Biochemist: The target is a DUF3006 family protein from Indiicoccus explosivorum.

Target sequence: MKSGKYTVDSIQDGIVKLLYRPDESIEEIIPIEEFPFEVPEGLIIEVRVKDGEAFLEPLYYETMKVEQRMKAKMDELKKRK

Starting antibody Fv, numbered sequentially along each chain: VH: QVQLVQSGAEVKKPGSSVKVSCKASGGSFGNTKLSWVRQAPGQGLEWMGWIAPLYGRTNYAQKFQGRVIITADESSNTAYMELNSLKSEDTAVYYCAKPPNIDEPNFYFIGSRYFAIWGQGTMVTVSS VL: DIVLTQTPLSLPVSLGDQASISCRSSQSLLDSNGNTYLHWYLQKPGQSPKLLIYKVSNRASGVPDRFSGSGSGTDFTLKISRVEAEDLGVYFCSQSNIFSPPTFGAGTKLELK

A model of the two together, with the target as the first chain:
């Protein structure tokens, strides 16, 4: 697992798929039971790998900013159409 | 180094409940999961569940789902395991156990990969 | 659940002997990241388990180098190059694959002949 920022892409059958934000062709899967925090779709997670172990920090503020940006873009597109 | 100190031995009747405490001494639980593991006399080890004290999230082994409640009290640096509807087969030593604390103050260690730190154990005897 | 089968269940030794304990998993413990979460614990009489080896071959802090772990996939071994009196007790293997609840082997009792 590479260090860096990931997005929670999907949750299917109790499995969370994470997309590596610098290169979304890189996917990681983790059972939802392993997360110490709630993992809604779209959550941005900072991952640090040290000695082969993964450490996670949920980036709630960054997630909120990205969601606000996407909502504003969608609202603008709806006005134009 | 952090030590885990558990509450004393208990004798219980069938159908009652027990609540075992586990206090972090010489440190905190850190950003790690705390597990509860039990051992019946002369038997192996059985994982019961964990709590992530920072976020309060729990995960219980299916065998104990509905009977076990794991909690943490940040103000007292103490975690608790409550087992309800006790039966004679619940007679065991109950341990709290955790991975080592990690030098990553803003991060949470995913998984409870191994148990480096164990409490001293709490004997719970269930008899009529 | 992943079942761990230890052999032997009892291992009588003389002090200074080499000892070897096997742990076999019901399924591969190799994850997609190349990690293998197989661990070894020693429980001495009247004590809590103590971590000896984590992730197959890494010695925990303070564990003497006479202890070594090896293996891959489903088959794992703990070796003690020269058994000392303080090594007597019950050895457990454990797995913590993230797609399974943690499980433990039944234990191997290392005892004097």
């Amino acid at each position: 697992m590479k260090s860096g920022k990931y997005t929670v892409d999907s949750i299917q059958d109790g499995i969370v798929k994470l997309l590596y934000r610098p290169d979304e062709s890189i996917e990681e899967i983790i059972p939802i039971e392993e997360f110490p925090f709630e993992v809604p779709e779209g959550l941005i997670i900072e991952v640090r790998v040290k000695d082969g172990e993964a450490f996670l920090e949920p980036l709630y503020y960054e997630t909120m900013k990205v969601e606000q940006r996407m909502k504003a873009k969608m609202d603008e597109l709806k006005k134009r159409k | 180094q952090v030590q885990l100190v558990q509450s004393g031995a208990e004798v219980k009747k069938p159908g009652s409940s027990v609540k075992v405490s586990c206090k972090a001494s010489g440190g905190s639980f850190g950003n790690t999961k705390l597990s509860w593991v039990r051992q019946a006399p002369g038997q192996g080890l059985e994982w019961m569940g964990w709590i992530a004290p920072l976020y309060g999230r729990t995960n219980y082994a299916q065998k104990f789902q509905g009977r076990v409640i794991i909690t943490a009290d940040e103000s007292s640096n103490t975690a608790y395991m409550e087992l309800n509807s006790l039966k004679s087969e619940d007679t065991a030593v109950y341990y709290c156990a955790k991975p080592p604390n990690i030098d990553e103050p803003n991060f949470y260690f995913i998984g409870s990969r191994y148990f480096a730190i164990w409490g001293q154990g709490t004997m719970v005897t269930v008899s009529s | 659940d992943i079942v761990l089968t230890q052999t032997p269940l009892s291992l009588p030794v003389s002090l200074g002997d080499q000892a070897s304990i096997s742990c076999r998993s019901s399924q591969s413990l190799l994850d997609s990241n190349g990690n293998t979460y197989l661990h070894w614990y020693l429980q001495k009489p009247g004590q809590s388990p103590k971590l000896l080896i984590y992730k197959v071959s890494n010695r925990a802090s303070g564990v003497p180098d006479r202890f070594s772990g090896s293996g891959s996939g489903t088959d794992f071994t703990l070796k003690i190059s020269r058994v000392e009196a303080e090594d007597l007790g019950v050895y457990f293997c454990s797995q913590s694959n993230i797609f399974s609840p943690p499980t433990f082997g039944a234990g191997t009792k290392l005892e004097l002949k």

Structural biologist: All structures and binding effects here are computed predictions, with no experimental measurements behind them.

Biochemist: What happens with heavy-chain Y55V and light-chain I98A?

Structural biologist: The pair underperforms the starting design in silico. Heavy-chain Tyr55 in CDR-H2 rests against target Pro36, Phe37 and Pro58, while light-chain Ile98 in CDR-L3 meets target Ile30, Pro31 and Glu34. The variant has no reliable pose, perhaps because both substitutions remove nonpolar surface. The start remains the current lead.

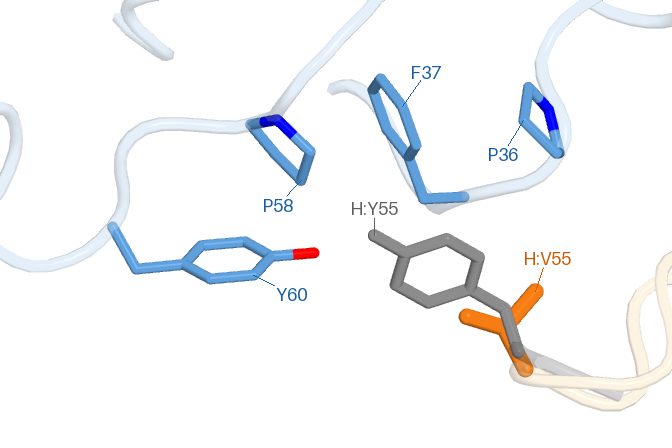
Heavy-chain Y55V overlaid on the earlier pose near target Pro36, Phe37 and Pro58, with the old side chain gray, the new one orange and target residues blue. Here and below, any dashes link polar atoms that lie close in one sampled model; the text goes by what most predictions agree on, which may be fewer bonds.

Biochemist: And heavy-chain F107Y with F109L, in CDR-H3?

Structural biologist: They perform about level with the current lead in silico. Heavy-chain Phe107 spans target Glu46, Arg48 and Phe55 through Glu57, and heavy-chain Phe109 contacts target Glu53 and Phe55. In the new pose, tyrosine only grazes target Phe55 and Leu56, and leucine brushes target Ala54. The thinner packing doesn't explain the tie, and neither substitution is kept.

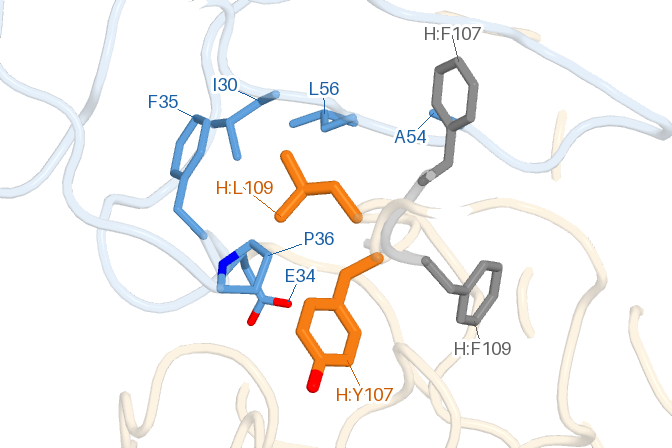
Heavy-chain F107Y and F109L near target Pro36, Ala54 and Leu56, with the old binder overlaid on the new pose.

Biochemist: How about heavy-chain K33R and Y108R?

Structural biologist: This step underperforms in silico and is dropped. Heavy-chain Lys33 in CDR-H1 makes a salt bridge and a backbone hydrogen bond with target Glu34. Heavy-chain Tyr108 packs against target Pro36 and pairs backbones with target Leu56. No dependable pose emerges with the arginines; either longer, charged side chain might fit poorly.

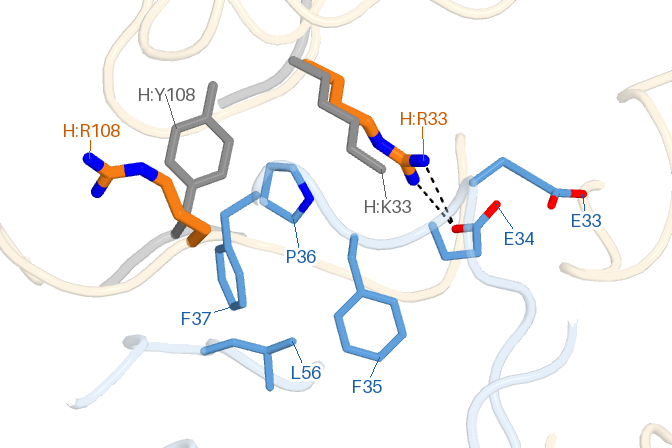
Heavy-chain K33R and Y108R near target Glu34, Pro36 and Leu56.

Biochemist: What about heavy-chain F109I with light-chain N33K?

Structural biologist: In silico, there is no clear change. Isoleucine keeps target Phe55 but loses target Glu53, and heavy-chain Ile110 stops packing against target Ala54. In CDR-L1, lysine still touches target Met1, trading asparagine's hydrogen bond to that backbone for a salt bridge with target Glu28. Gains and losses may cancel, and the current lead stays.

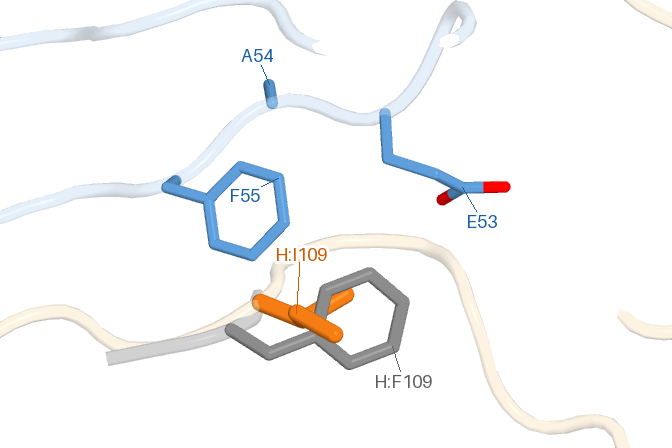
Heavy-chain F109I beside target Glu53, Ala54 and Phe55.

Biochemist: And heavy-chain F107M with F109L?

Structural biologist: That combination outperforms the current lead in silico and replaces it. Methionine retains all the contacts of heavy-chain Phe107 and adds target Val47, while leucine keeps target Glu53 and Phe55. Heavy-chain Arg57 gains a salt bridge with target Glu38 but loses its hydrogen bond to target Phe37's backbone. With the same leucine present, methionine does better than tyrosine, perhaps because it flexes to follow the target's strands.

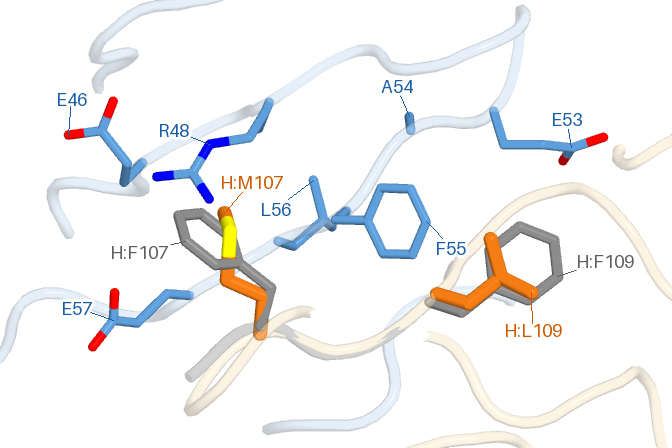
Heavy-chain F107M and F109L near target Glu46, Arg48, Glu53 and Phe55.

Biochemist: What comes of heavy-chain A52K and light-chain F99L?

Structural biologist: They underperform by a wide margin in silico and are discarded. Heavy-chain Ala52 sits against target Pro36, and light-chain Phe99 covers target Ile15 and Pro31. The variant cannot be placed with confidence. Lysine may crowd the proline, or leucine may leave the nonpolar patch underfilled.

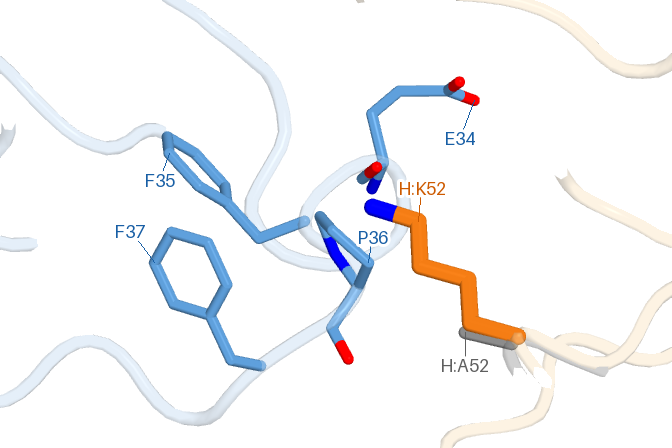
Heavy-chain A52K overlaid on the earlier pose near target Glu34, Pro36 and Phe37.

Biochemist: How do heavy-chain I102S and R113L fare?

Structural biologist: They strongly outperform the current lead in silico, and both carry forward. Serine only skims target Phe55, where isoleucine packed. Heavy-chain Arg113, which bridges to target Glu34 in the outgoing lead, becomes a leucine with no consistent contact.

The gains lie elsewhere. Heavy-chain Lys33 hydrogen-bonds to target Glu33's backbone, heavy-chain Arg57 packs against target Ile32, and heavy-chain Tyr108 hydrogen-bonds to target Glu34, although a few packing contacts go, including target Val47. Possibly CDR-H3 settles better, but neither substitution can take the credit alone.

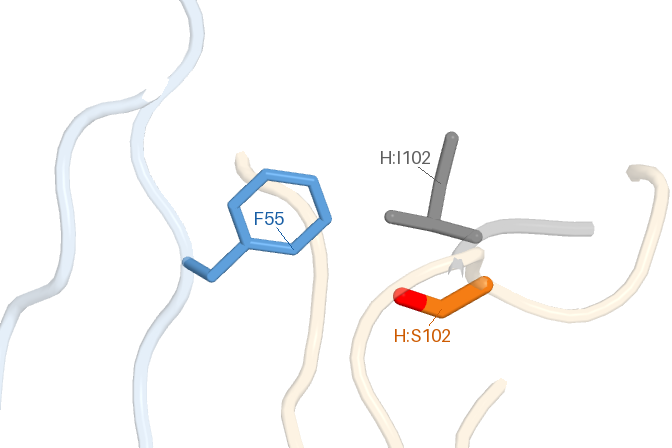
Heavy-chain I102S beside target Phe55.

Biochemist: What about heavy-chain L109T and light-chain N35D?

Structural biologist: In silico, the variant underperforms badly, so the current lead stands. Threonine, shorter and more polar than leucine, keeps target Phe55 but loses target Glu53. Aspartate, like asparagine, hardly reaches target Gly52, though its charge may be unwelcome near that acidic turn. The three contacts just gained also disappear.

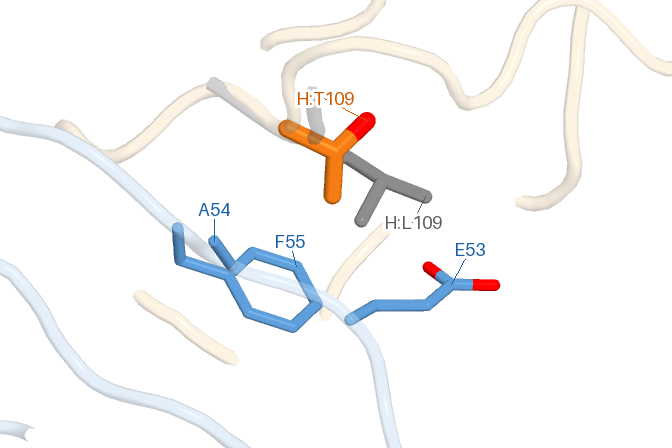
Heavy-chain L109T near target Glu53, Ala54 and Phe55.

Biochemist: And heavy-chain Y108N with light-chain I98Y?

Structural biologist: These substitutions heavily underperform in silico and aren't retained. Asparagine preserves the backbone pairing with target Leu56 and touches target Pro36 and Phe37, but loses the tyrosine's packing and hydrogen bond with target Glu34. The light-chain tyrosine meets target Pro31 and Glu34, as isoleucine did. Heavy-chain Ile110 also leaves that glutamate, suggesting that a looser hold there is costly.

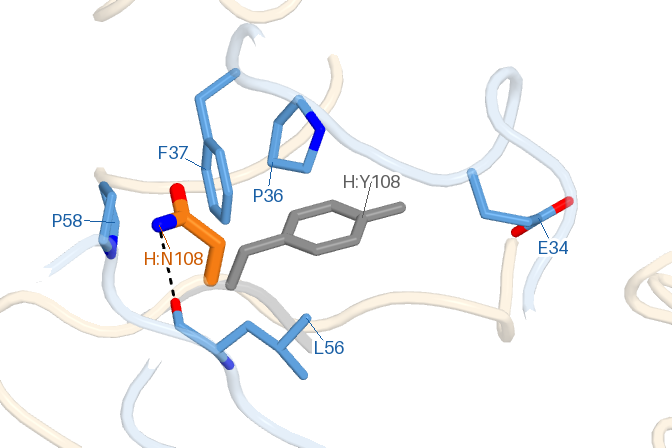
Heavy-chain Y108N near target Glu34, Pro36, Phe37 and Leu56.

Biochemist: What do light-chain N33W and K55S do?

Structural biologist: Together they underperform sharply in silico, leaving the current lead unchanged. Where asparagine has no stable contact, tryptophan packs against target Met1, Ile30 and Ala54 and hydrogen-bonds to target Glu28. In CDR-L2, serine forfeits lysine's salt bridge with target Glu53. That loss, or displacement by the bulky ring, may outweigh the added packing.

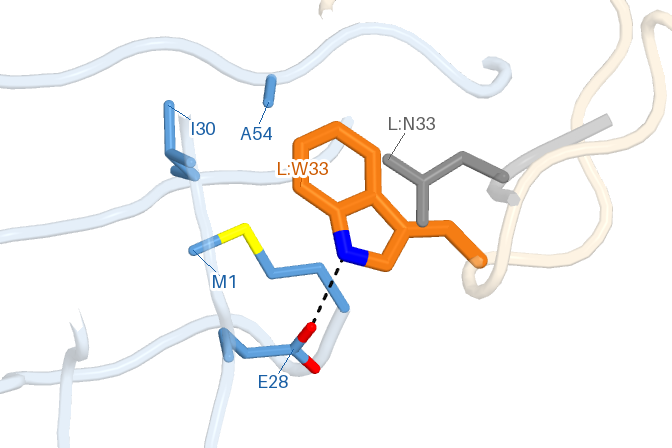
Light-chain N33W among target Met1, Glu28, Ile30 and Ala54.

Biochemist: How about heavy-chain L109F and I110D?

Structural biologist: This pair greatly underperforms in silico and is set aside. Heavy-chain Ile110 packs against target Glu34, Ala54 and Leu56 and pairs backbones with that alanine. Aspartate instead lies against target Phe55, near the like charge of target Glu53. Phenylalanine leaves those two residues for target Pro36 and the Leu56 backbone, taking over heavy-chain Tyr108's role. The loop seems to slip by one residue, plausibly to avoid burying the new charge.

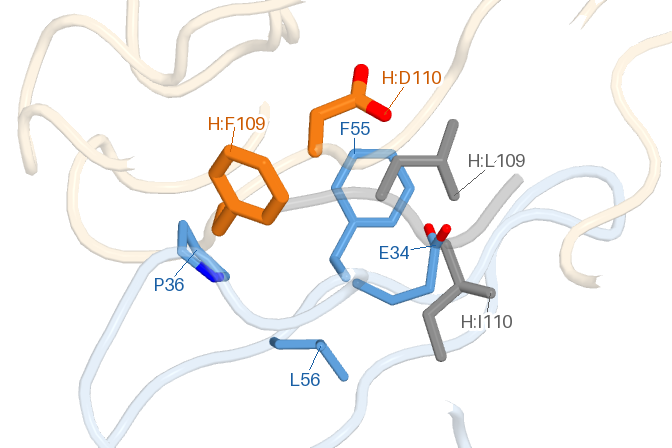
Heavy-chain L109F and I110D near target Glu34, Pro36, Phe55 and Leu56, with the old binder overlaid on the new pose.

Biochemist: And heavy-chain L109I with G111R?

Structural biologist: The step underperforms markedly in silico, and neither is adopted. Isoleucine again holds target Phe55 without Glu53. Glycine's backbone hydrogen bond to target Glu34 vanishes, and arginine merely brushes target Ile30 and Glu53. Isoleucine appeared in an earlier tie, so I suspect the arginine, though that was a different lead.

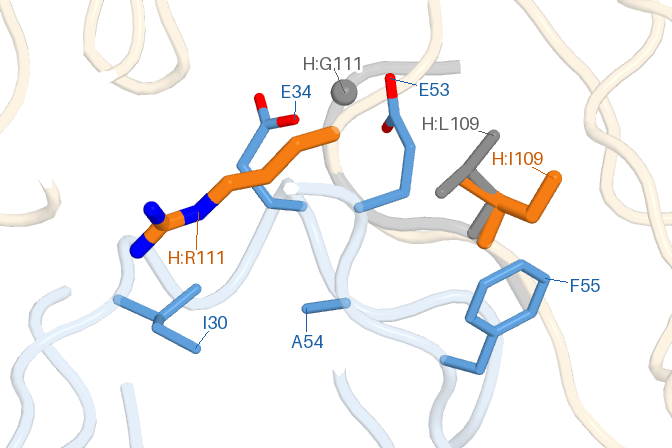
Heavy-chain L109I and G111R near target Ile30, Glu34, Glu53 and Phe55.

Biochemist: What happens with heavy-chain Y55T and L109A?

Structural biologist: They underperform steeply in silico, so the current lead holds. Threonine exchanges the ring's packing against target Pro36, Phe37 and Pro58 for a hydrogen bond to that first proline's backbone. Alanine reaches target Phe55 but no longer Glu53. A polar bond probably cannot replace so much nonpolar contact.

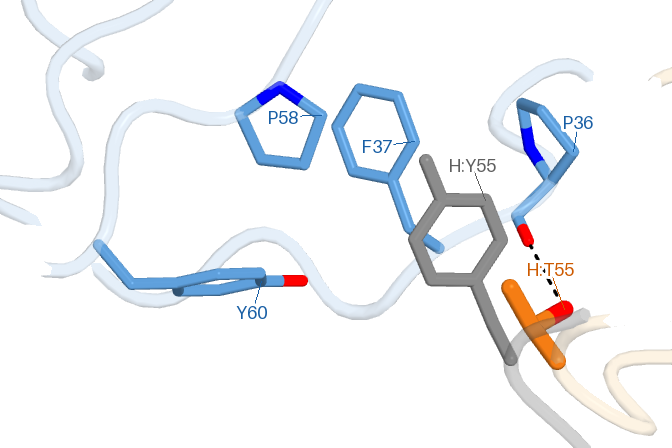
Heavy-chain Y55T near target Pro36, Phe37 and Pro58.

Biochemist: What about heavy-chain N31K and light-chain F99L?

Structural biologist: Here the variant far underperforms in silico and is dropped. Heavy-chain Asn31 only grazes target Pro36, and lysine finds no lasting partner. Leucine keeps target Pro31 but loses target Ile15. Both variants containing this leucine fare poorly, hinting that the ring's reach matters, though it is never changed alone.

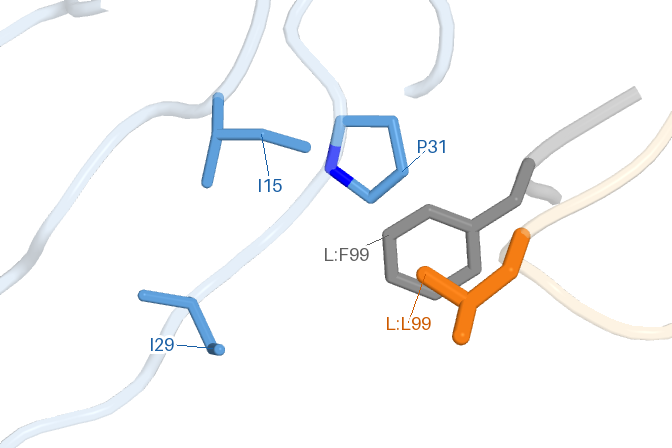
Light-chain F99L near target Ile15, Ile29 and Pro31.

Biochemist: And heavy-chain Y55H with M107Y?

Structural biologist: In silico, they underperform substantially and aren't carried forward. Histidine keeps target Pro36 and Phe37 but misses Pro58. Tyrosine hydrogen-bonds to target Arg48 and Glu57, yet gives up methionine's contact with target Glu46. Reduced packing at either site may outweigh the new bonds.

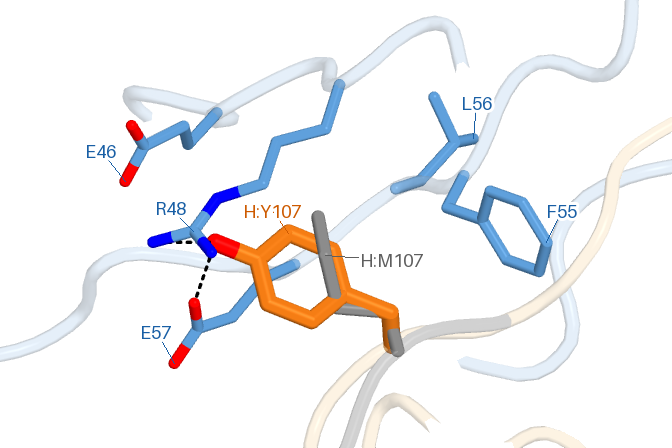
Heavy-chain M107Y near target Glu46, Arg48, Phe55 and Glu57.

Biochemist: How do heavy-chain E104Q and L109G compare?

Structural biologist: They underperform the current lead considerably in silico. Neutral glutamine still touches target Phe55, but replaces salt bridges to target Arg48 and Lys50 with a hydrogen bond to the arginine. Glycine loses leucine's packing against target Glu53 and Phe55 and may loosen the loop. Heavy-chain Asp103 picks up target Lys50, apparently without making up the difference.

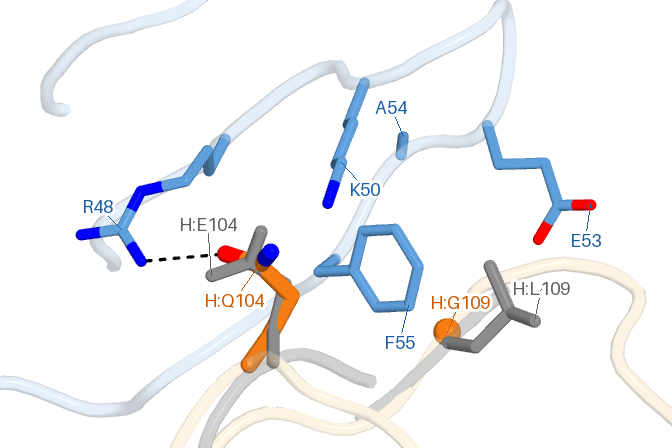
Heavy-chain E104Q and L109G near target Arg48, Lys50, Glu53 and Phe55.

Biochemist: Which design is best overall?

Structural biologist: The one carrying heavy-chain I102S, F107M, F109L and R113L. It far outperforms the start in silico, with a confidently predicted interface.

Its sequence: VH: QVQLVQSGAEVKKPGSSVKVSCKASGGSFGNTKLSWVRQAPGQGLEWMGWIAPLYGRTNYAQKFQGRVIITADESSNTAYMELNSLKSEDTAVYYCAKPPNSDEPNMYLIGSLYFAIWGQGTMVTVSS VL: DIVLTQTPLSLPVSLGDQASISCRSSQSLLDSNGNTYLHWYLQKPGQSPKLLIYKVSNRASGVPDRFSGSGSGTDFTLKISRVEAEDLGVYFCSQSNIFSPPTFGAGTKLELK

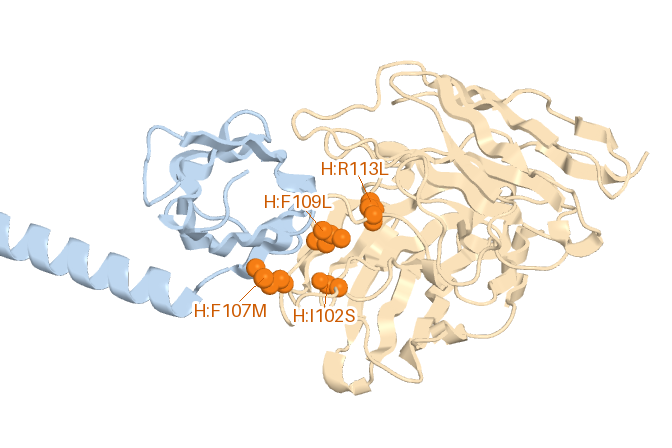
The final complex, with the target pale blue, the binder pale orange and side chains that differ from the start as orange spheres.

Biochemist: So what does this target want from a binder?

Structural biologist: The predictions favor a CDR-H3 lying along the target's Ala54–Leu56 strand, with backbone pairing from heavy-chain Tyr108 and Ile110, flexible nonpolar packing from heavy-chain Met107 and Leu109, and room left by heavy-chain Gly111. Off that strand, they favor small heavy-chain Ser102 together with uncharged Leu113. Large rings suit the nonpolar patches: heavy-chain Tyr55 over target Pro36, Phe37 and Pro58, and light-chain Phe99 over target Ile15 and Pro31.

Charges should be complementary, with heavy-chain Lys33 facing target Glu34, heavy-chain Glu104 facing target Arg48 and Lys50, and light-chain Lys55 facing target Glu53. The hold of heavy-chain Lys33 and Arg57 on target Glu33 and Ile32 looks worth preserving, since every variant of the best design loses it.

Because substitutions come in pairs, individual blame is uncertain, but the predictions argue against shrinking those rings, breaking those salt bridges, or putting charged side chains at heavy-chain positions 52, 108, 110 and 111.